Scientist: The target is DNA polymerase subunit beta from Cyanophyceae: MLSQPSYESPKSLVISIPEIYQRLNTTAEEIANFCTKWHIAELALFGSVLRDDFRVAGENPSDIDFLFSYLPETNMSLLRRAAMKIELEHLVQRRVDLVLAIEVLESRNPIRRQHILESTKVIYVQG

The starting nanobody is: EVQVVESGGGLVQPGGSLRLSCAASGFPFSDIISEPGWYRQAPGNQHERVAIIYLLGGTHYPDSVKGRFTISRDNAKNTGYLQMNSLKSEDTAVYYCATQLKDSRGETTRYWGQGTQVTVSS

A model of the two together, with the target as the first chain:
């Protein structure tokens, strides 16, 4: 069902912060240090890492899907997203899909945009 | 072209509440790209950010207002809000709404309103 995620019970989307960090195989402090280094204003999770179909190990383990945004005034031309992705994969010890939030928000596919944004969990906000 | 207008300020007794509004118009994109923030400035002081809401809905508040102020937005109306509860005399200031907008080239522009006065006095 692609059009009505809110029709499903919201209880199936309640994953605790400790369970999230268990799946991330890291700490809130390490995530914050990573975000500070890369000038990230906001980092969020989406996808199977927030659900019960997340495959921890085995033949086809799940990727971890992240959404992020940069701080204002960030010179994005000096940041290498591929290097950031590799560092984040090292931190969480798993393949990562790293998506810039503004690219989703500007998407002309409103069903995909709505689906992603309704099923996200913010884990870092720059203070 | 782009306009940001604050409203809802006024005089209130300590312990009282106010709700500020920030109406934005004239954006080249119709919704959801903005990151509204609230700032305040008392006479003789520099601007202090008291609330921001980021693109994915994450919020941040400094310790001086955390638990008392709540930022929200209504994207359909291009309007942001600041609910201020348990107001103290040190909250007296001119409050400014600012919103951050990214253009198609990735440039971020911040637009400021002209401010609304909040006075907390018995």
């Amino acid at each position: 069902m692609l059009s009505q995620p809110s029709y499903e019970s919201p209880k199936s989307l309640v994953i605790s912060i400790p369970e999230i960090y268990q799946r991330l195989n890291t700490t809130a402090e390490e995530i914050a240090n990573f975000c500070t280094k890369w000038h990230i204003a906001e980092l969020a999770l989406f996808g199977s890492v927030l659900r019960d179909d997340f495959r921890v190990a085995g033949e086809n383990p799940s990727d971890i899907d992240f959404l992020f945004s940069y701080l204002p005034e960030t010179n994005m031309s000096l940041l290498r997203r591929a290097a950031m992705k590799i560092e984040l994969e090292h931190l969480v010890q798993r393949r990562v899909d790293l998506v810039l939030a503004i690219e989703v928000l500007e998407s002309r596919n409103p069903i995909r945009r709505q689906h992603i944004l309704e099923s996200t969990k913010v884990i870092y906000v720059q203070g | 072209e782009v306009q940001v207008v604050e409203s809802g300020g006024g005089l209130v007794q300590p312990g009282g509440s106010l709700r500020l509004s920030c109406a934005a118009s004239g954006f080249p994109f119709s919704d959801i790209i903005s990151e509204p923030g609230w700032y305040r400035q008392a006479p003789g002081n520099q601007h202090e950010r008291v609330a921001i809401i980021y693109l994915l809905g994450g919020t941040h508040y400094p310790d001086s207002v955390k638990g008392r102020f709540t930022i929200s937005r209504d994207n359909a109306k291009n309007t942001g809000y600041l609910q201020m509860n348990s107001l103290k005399s040190e909250d007296t200031a001119v409050y400014y709404c600012a919103t951050q907008l990214k253009d198609s080239r990735g440039e971020t522009t911040r637009y400021w309103g002209q401010g609304t006065q909040v006075t907390v006095s018995s």

Colleague: All structures and binding effects here are computed estimates, untested by experiment.

Scientist: Numbering each chain sequentially, binder Tyr54 in CDR2 rests against target Ala41, Glu42 and Val125 and hydrogen-bonds to Gln126's backbone. Weaker or stronger with Tyr54→His?

Colleague: Weaker, as predicted. Histidine keeps the hydrogen bond but loses target Ala41, so the smaller ring probably fills this spot less well.

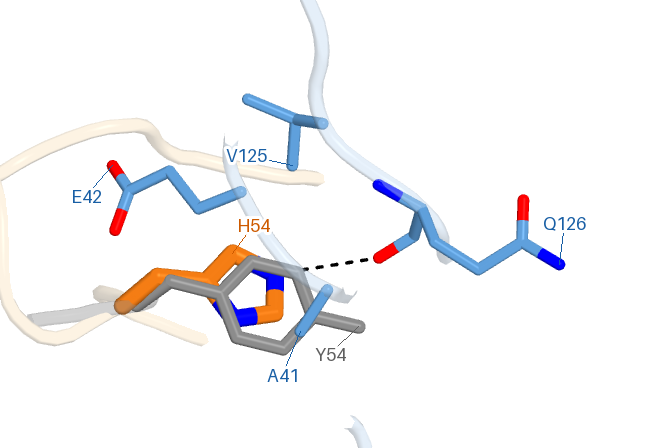
Tyr54→His beside target Ala41, Glu42, Val125 and Gln126, with the old side chain gray, the new orange and the target blue. Only one of the repeated predictions is pictured each time, with dashes for its possible hydrogen bonds; the description keeps to bonds found in a majority of the models.

Scientist: Binder Gly58 hydrogen-bonds through its backbone to target Glu42. Does Gly58→Ala bind less well than the baseline, still our starting design?

Colleague: Yes, less well in the prediction. The mutant cannot be placed reliably, so its contacts offer no explanation.

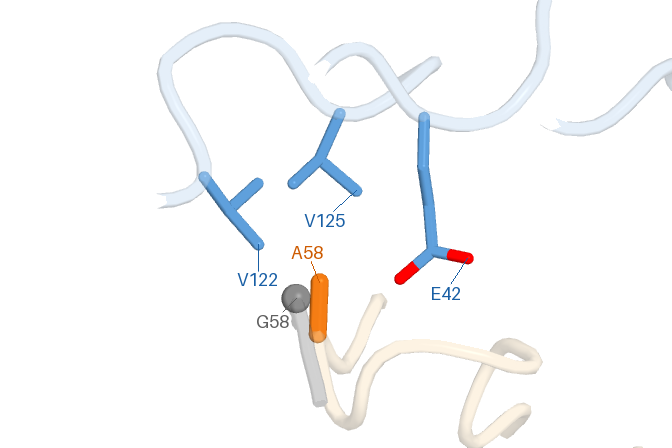
Gly58→Ala near target Glu42, Val122 and Val125.

Scientist: In CDR3, Lys102 only grazes target Ile102. Would Lys102→Arg be preferred over the baseline?

Colleague: Yes, it is predicted to bind better and becomes the baseline. Arginine lies against target Ile102 and hydrogen-bonds to Tyr70's backbone, probably thanks to its longer reach. Binder Ile33 and Thr108 also gain contact with target Arg113 and Pro72, respectively.

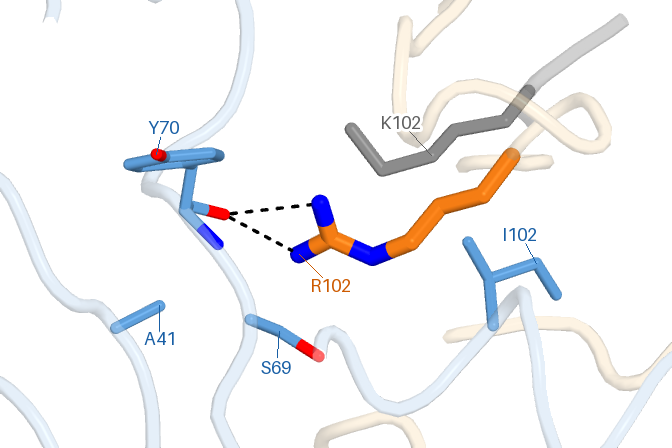
Lys102→Arg near target Ser69, Tyr70 and Ile102.

Scientist: Binder Asp31 contacts target Arg108 and Arg113; binder Leu56 nestles against target Glu42, Leu67 and Ala101; binder Gly106 skims target Met76, Leu100 and Ile102. Any benefit from Asp31→Ala + Leu56→Tyr + Gly106→Tyr?

Colleague: None, it's a large predicted liability, with no dependable binding arrangement. Tyrosine may crowd position 56, but the swaps' effects can't be separated.

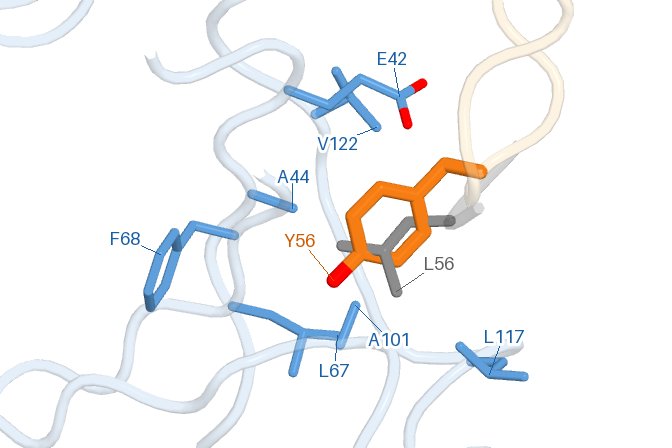
Leu56→Tyr among target residues including Glu42, Leu67 and Ala101.

Scientist: Binder His60 leans on target Gln126 and Gly127. Which way does binding move with His60→Arg?

Colleague: Sharply downward in the model, although arginine hydrogen-bonds to the backbones of target Val125 and Gly127. Binder Ile33 and Thr108 lose their recently gained contacts, so accommodating the long side chain may cost contact elsewhere.

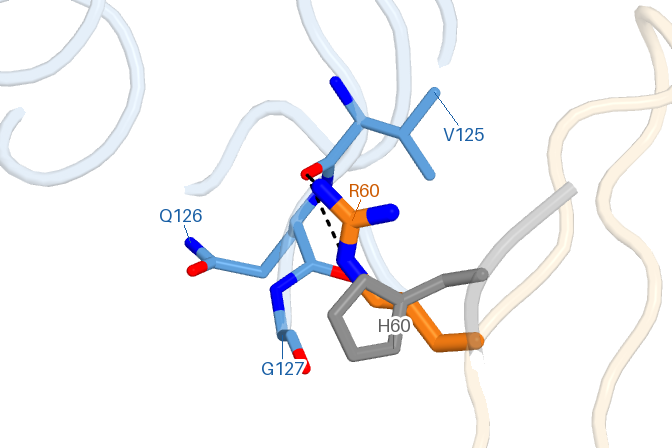
His60→Arg beside target Val125, Gln126 and Gly127.

Scientist: The backbones of binder Leu56 and Gly58 hydrogen-bond to target Glu42, while binder Asp103 brushes target Ile102. Weaker or stronger with Leu56→Asn + Gly58→Phe + Asp103→Trp?

Colleague: Far weaker, by prediction, and the binder's placement is uncertain. A polar residue at 56 or a bulky one at 58 could disturb the loop around target Glu42, though neither is isolated here.

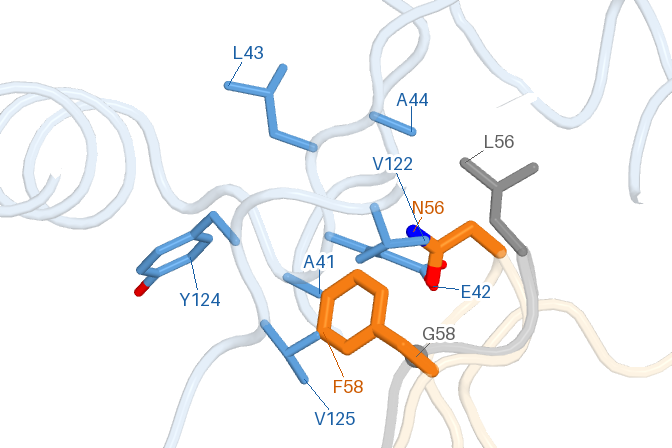
Leu56→Asn + Gly58→Phe, overlaid on the earlier design's pose, near target Glu42, Val122 and Val125.

Scientist: Take Leu56→Gly alone, removing the side chain that meets target Glu42, Leu67 and Ala101. Does that mutant bind less well?

Colleague: Yes, it is expected to bind far less well, and no convincing complex emerges. Leucine likely serves as a hydrophobic anchor, whereas glycine leaves a gap and loosens the loop.

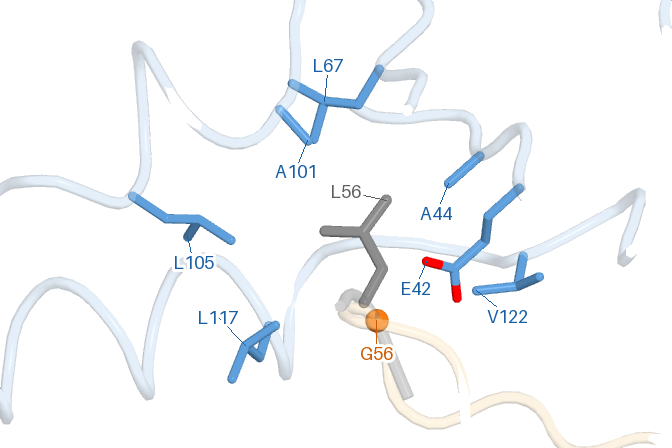
Leu56→Gly, overlaid on the earlier design's pose, near target Glu42, Leu67 and Ala101.

Scientist: Binder Thr108 sits against target Pro72 and hydrogen-bonds to Glu73's backbone. Would Thr108→His be preferred?

Colleague: No, the baseline is predicted to bind better. Histidine hardly engages either residue, suggesting its ring fits poorly. A new salt bridge from binder Arg110 to target Glu73 apparently doesn't compensate.

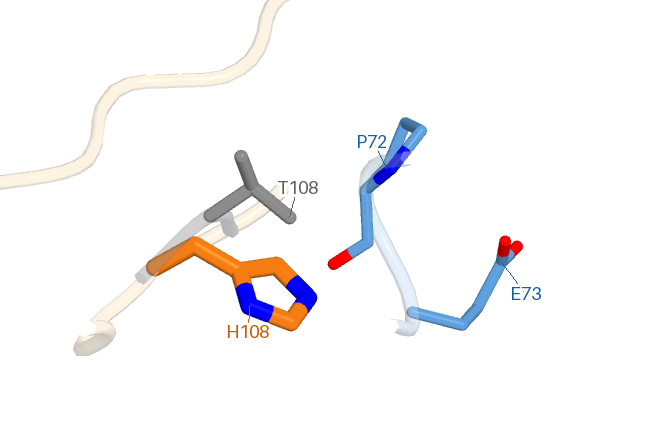
Thr108→His beside target Pro72 and Glu73.

Scientist: In CDR2, Tyr54 contacts target Ala41, Glu42, Val125 and Gln126; binder Thr59 grazes target Val125; binder His60 meets target Gln126 and Gly127. Any benefit from Tyr54→Asn + Thr59→Phe + His60→Leu?

Colleague: None, the computed penalty is large, and the mutant has no trustworthy placement. Losing two rings that offer both packing and polar groups is a plausible cause, but Phe59 could also contribute.

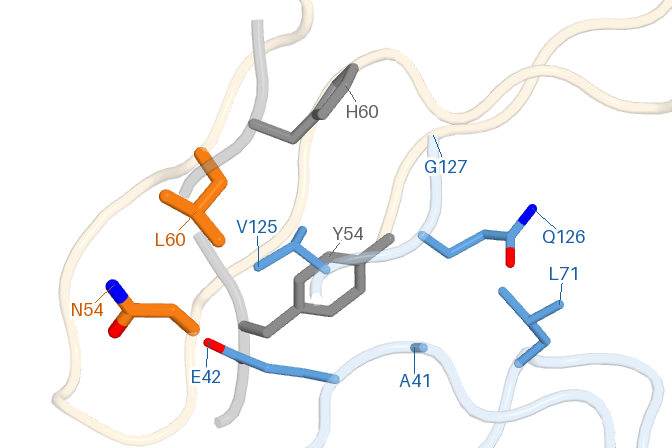
Tyr54→Asn + His60→Leu near target Glu42, Val125, Gln126 and Gly127.

Scientist: And His60→Asn alone, replacing the ring against target Gln126 and Gly127? Which direction does binding take?

Colleague: Steeply downward, as modelled. Asparagine hydrogen-bonds to target Gln126's backbone but gives up the packing, and binder Ile33 and Thr108 again lose contacts. Like arginine, it suggests that an added hydrogen bond can't replace histidine's fit.

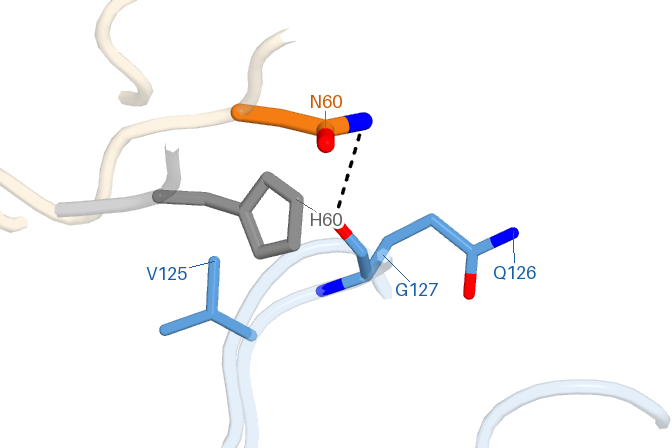
His60→Asn beside target Val125, Gln126 and Gly127.

Scientist: Gln100 in CDR3 lies against target Pro72. Weaker or stronger with Gln100→Val?

Colleague: Stronger in the prediction, so Val100 joins Arg102 in the baseline. The contact with target Pro72 remains, and binder Glu35 no longer sits close to target Glu42. Nonpolar valine may suit the proline ring better, and less repulsion between the glutamates may help.

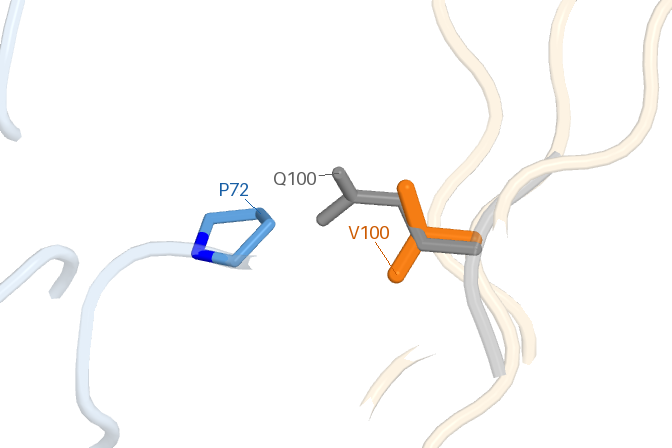
Gln100→Val beside target Pro72.

Scientist: Binder Ser104 skims target Ile102 and Glu106, binder Glu107 rests on target Met76, and binder Thr108 holds target Pro72 and Glu73. Does Ser104→Thr + Glu107→Met + Thr108→Leu bind less well?

Colleague: Yes, far less well in the model. Thr104 and Met107 make no lasting contact, while Leu108 has a backbone hydrogen bond with target Glu73 but leaves Pro72. Binder Arg102 trades its bond to target Tyr70 for a salt bridge with Glu106, so CDR3 probably sits less favorably.

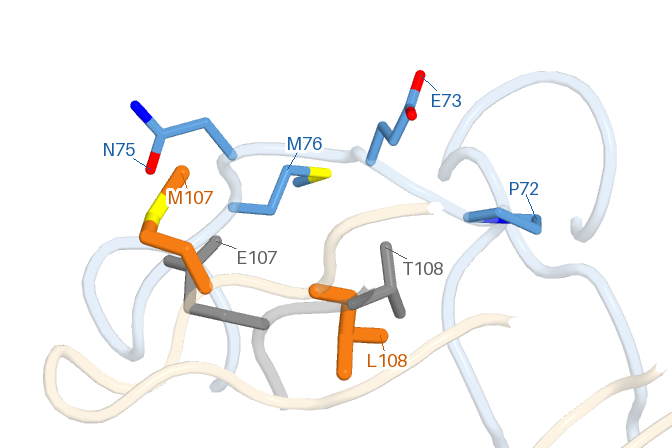
Glu107→Met + Thr108→Leu near target Pro72, Glu73, Asn75 and Met76.

Scientist: Ser34 in CDR1 has no consistent target contact. Would Ser34→Ile be preferred?

Colleague: No, the prediction favors the baseline. Isoleucine just reaches target Ile102. Despite gains elsewhere, binder Asp31 and Ile33 let go of target Arg113, and Ile33 also leaves target Leu105, suggesting an unhelpful CDR1 rearrangement.

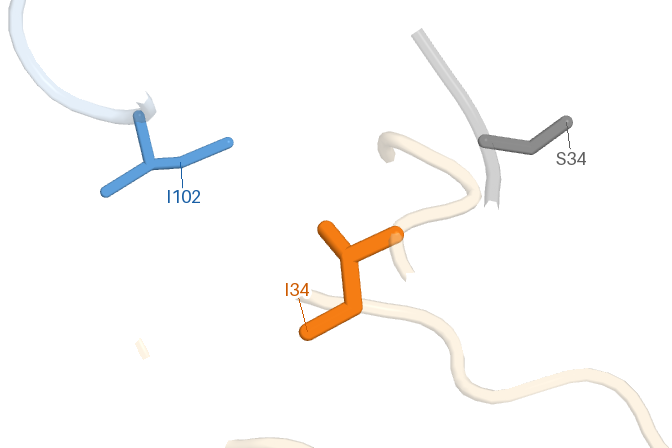
Ser34→Ile near target Ile102.

Scientist: Binder Pro36 also lacks a regular partner on the target. Any benefit from Pro36→Met?

Colleague: None, it's a predicted liability. Methionine finds no partner either, but the binder shifts, gaining some contacts and losing those same CDR1 ones. The effect is presumably indirect.

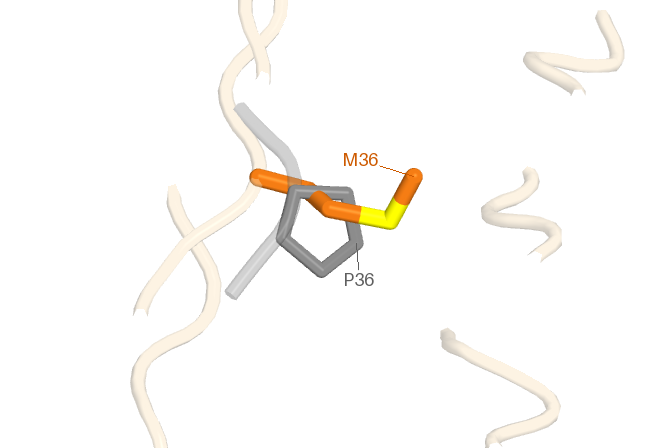
Pro36→Met, with no target residue close enough to draw.

Scientist: Binder Pro36 stays clear, binder Gly106 brushes target Met76 and Ile102, and binder Thr108 engages target Pro72 and Glu73. Which way does binding go with Pro36→Met + Gly106→Trp + Thr108→Asp?

Colleague: Upward, by prediction, and all three enter the baseline. Trp106 spreads over target Leu100, Ile102 and Glu103, Asp108 preserves threonine's contacts, and Met36 still has no stable contact. The broad indole covering a partly hydrophobic patch is a plausible reason, though no mutant isolates it.

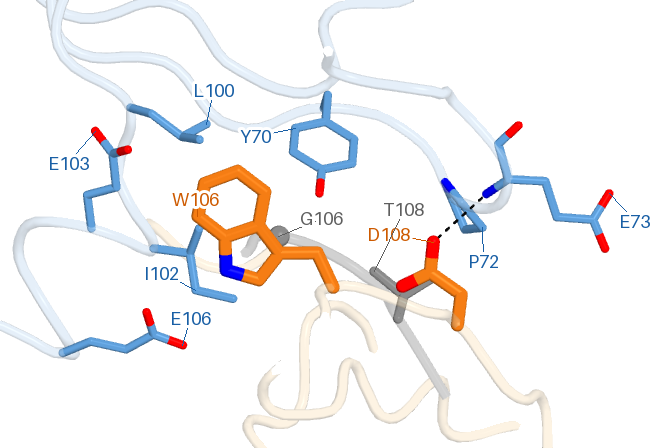
Gly106→Trp + Thr108→Asp near target Pro72, Glu73, Leu100, Ile102 and Glu103.

Scientist: Binder Trp106 now covers that patch, binder Gly58 bonds to target Glu42, and binder His60 touches target Gly127. Weaker or stronger with Gly58→Ala + His60→Asn + Trp106→Gly?

Colleague: Weaker, as computed. Ala58 keeps its bond and adds packing, and Asn60 bonds to target Gln126's backbone, but Gly106 merely grazes target Tyr70. Losing the indole may hurt, though each of the other swaps is also unfavorable alone in an earlier baseline.

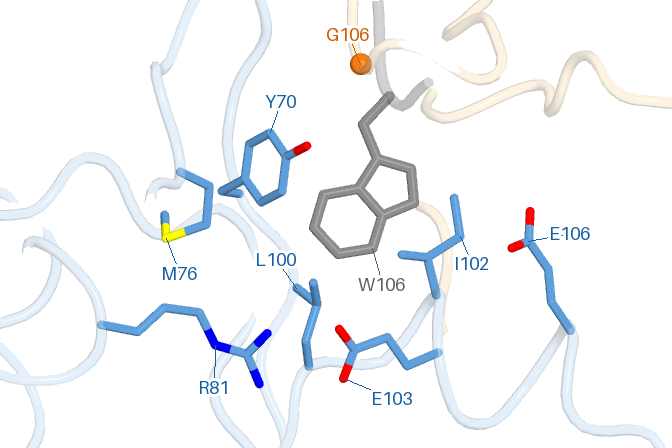
Trp106→Gly near target Tyr70, Leu100, Ile102 and Glu103.

Scientist: Binder Leu56 still fits against target Glu42, Leu67 and Ala101. Does Leu56→Phe bind less well?

Colleague: Yes, predicted binding is far worse. Phenylalanine keeps those contacts and adds target Ala44 and Phe68, so the contacts alone don't explain it. Perhaps the site suits a branched side chain better than a rigid ring.

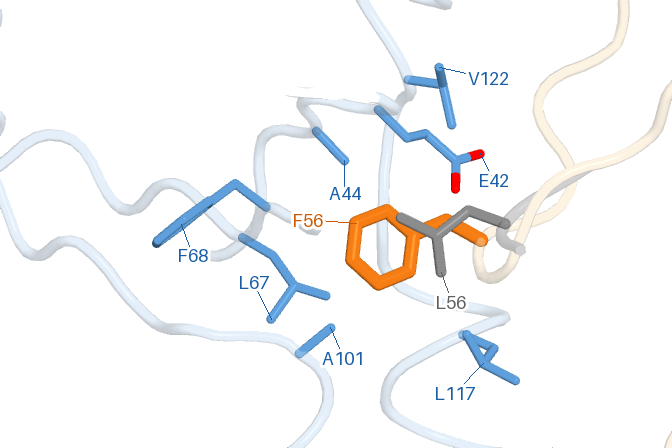
Leu56→Phe among target Glu42, Ala44, Leu67, Phe68 and Ala101.

Scientist: Which design ranks highest overall?

Colleague: The one carrying Pro36→Met + Gln100→Val + Lys102→Arg + Gly106→Trp + Thr108→Asp, predicted to bind far better than the start, with a confidently modelled interface: EVQVVESGGGLVQPGGSLRLSCAASGFPFSDIISEMGWYRQAPGNQHERVAIIYLLGGTHYPDSVKGRFTISRDNAKNTGYLQMNSLKSEDTAVYYCATVLRDSRWEDTRYWGQGTQVTVSS

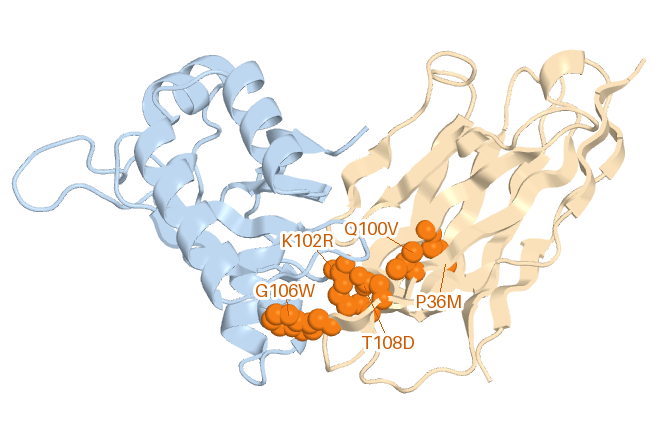
The final complex, with the target pale blue, the binder pale orange and side chains that differ from the start as orange spheres.

Scientist: So what does this target want from a binder?

Colleague: The predictions favor a CDR2 whose backbone at positions 55 to 58 hydrogen-bonds to target Glu42, with glycine at 58. They favor aliphatic Leu56 against target Leu67 and Ala101, aromatic Tyr54 against target Ala41 and Val125, and the compact His60 ring beside target Gly127.

In CDR3, they favor nonpolar Val100 on target Pro72, Arg102 reaching target Tyr70's backbone, and a small polar residue at 108 bonding to target Glu73's backbone. Trp106 over target Leu100 and Ile102 looks useful, although its support comes only from combined swaps.

They argue against glycine or phenylalanine at binder position 56, arginine or asparagine at 60, histidine at 54 or 108, alanine at 58, isoleucine at 34, and methionine at 36 on its own. Extra contacts are not enough: the predictions favor adding them while the CDR2 fit stays intact.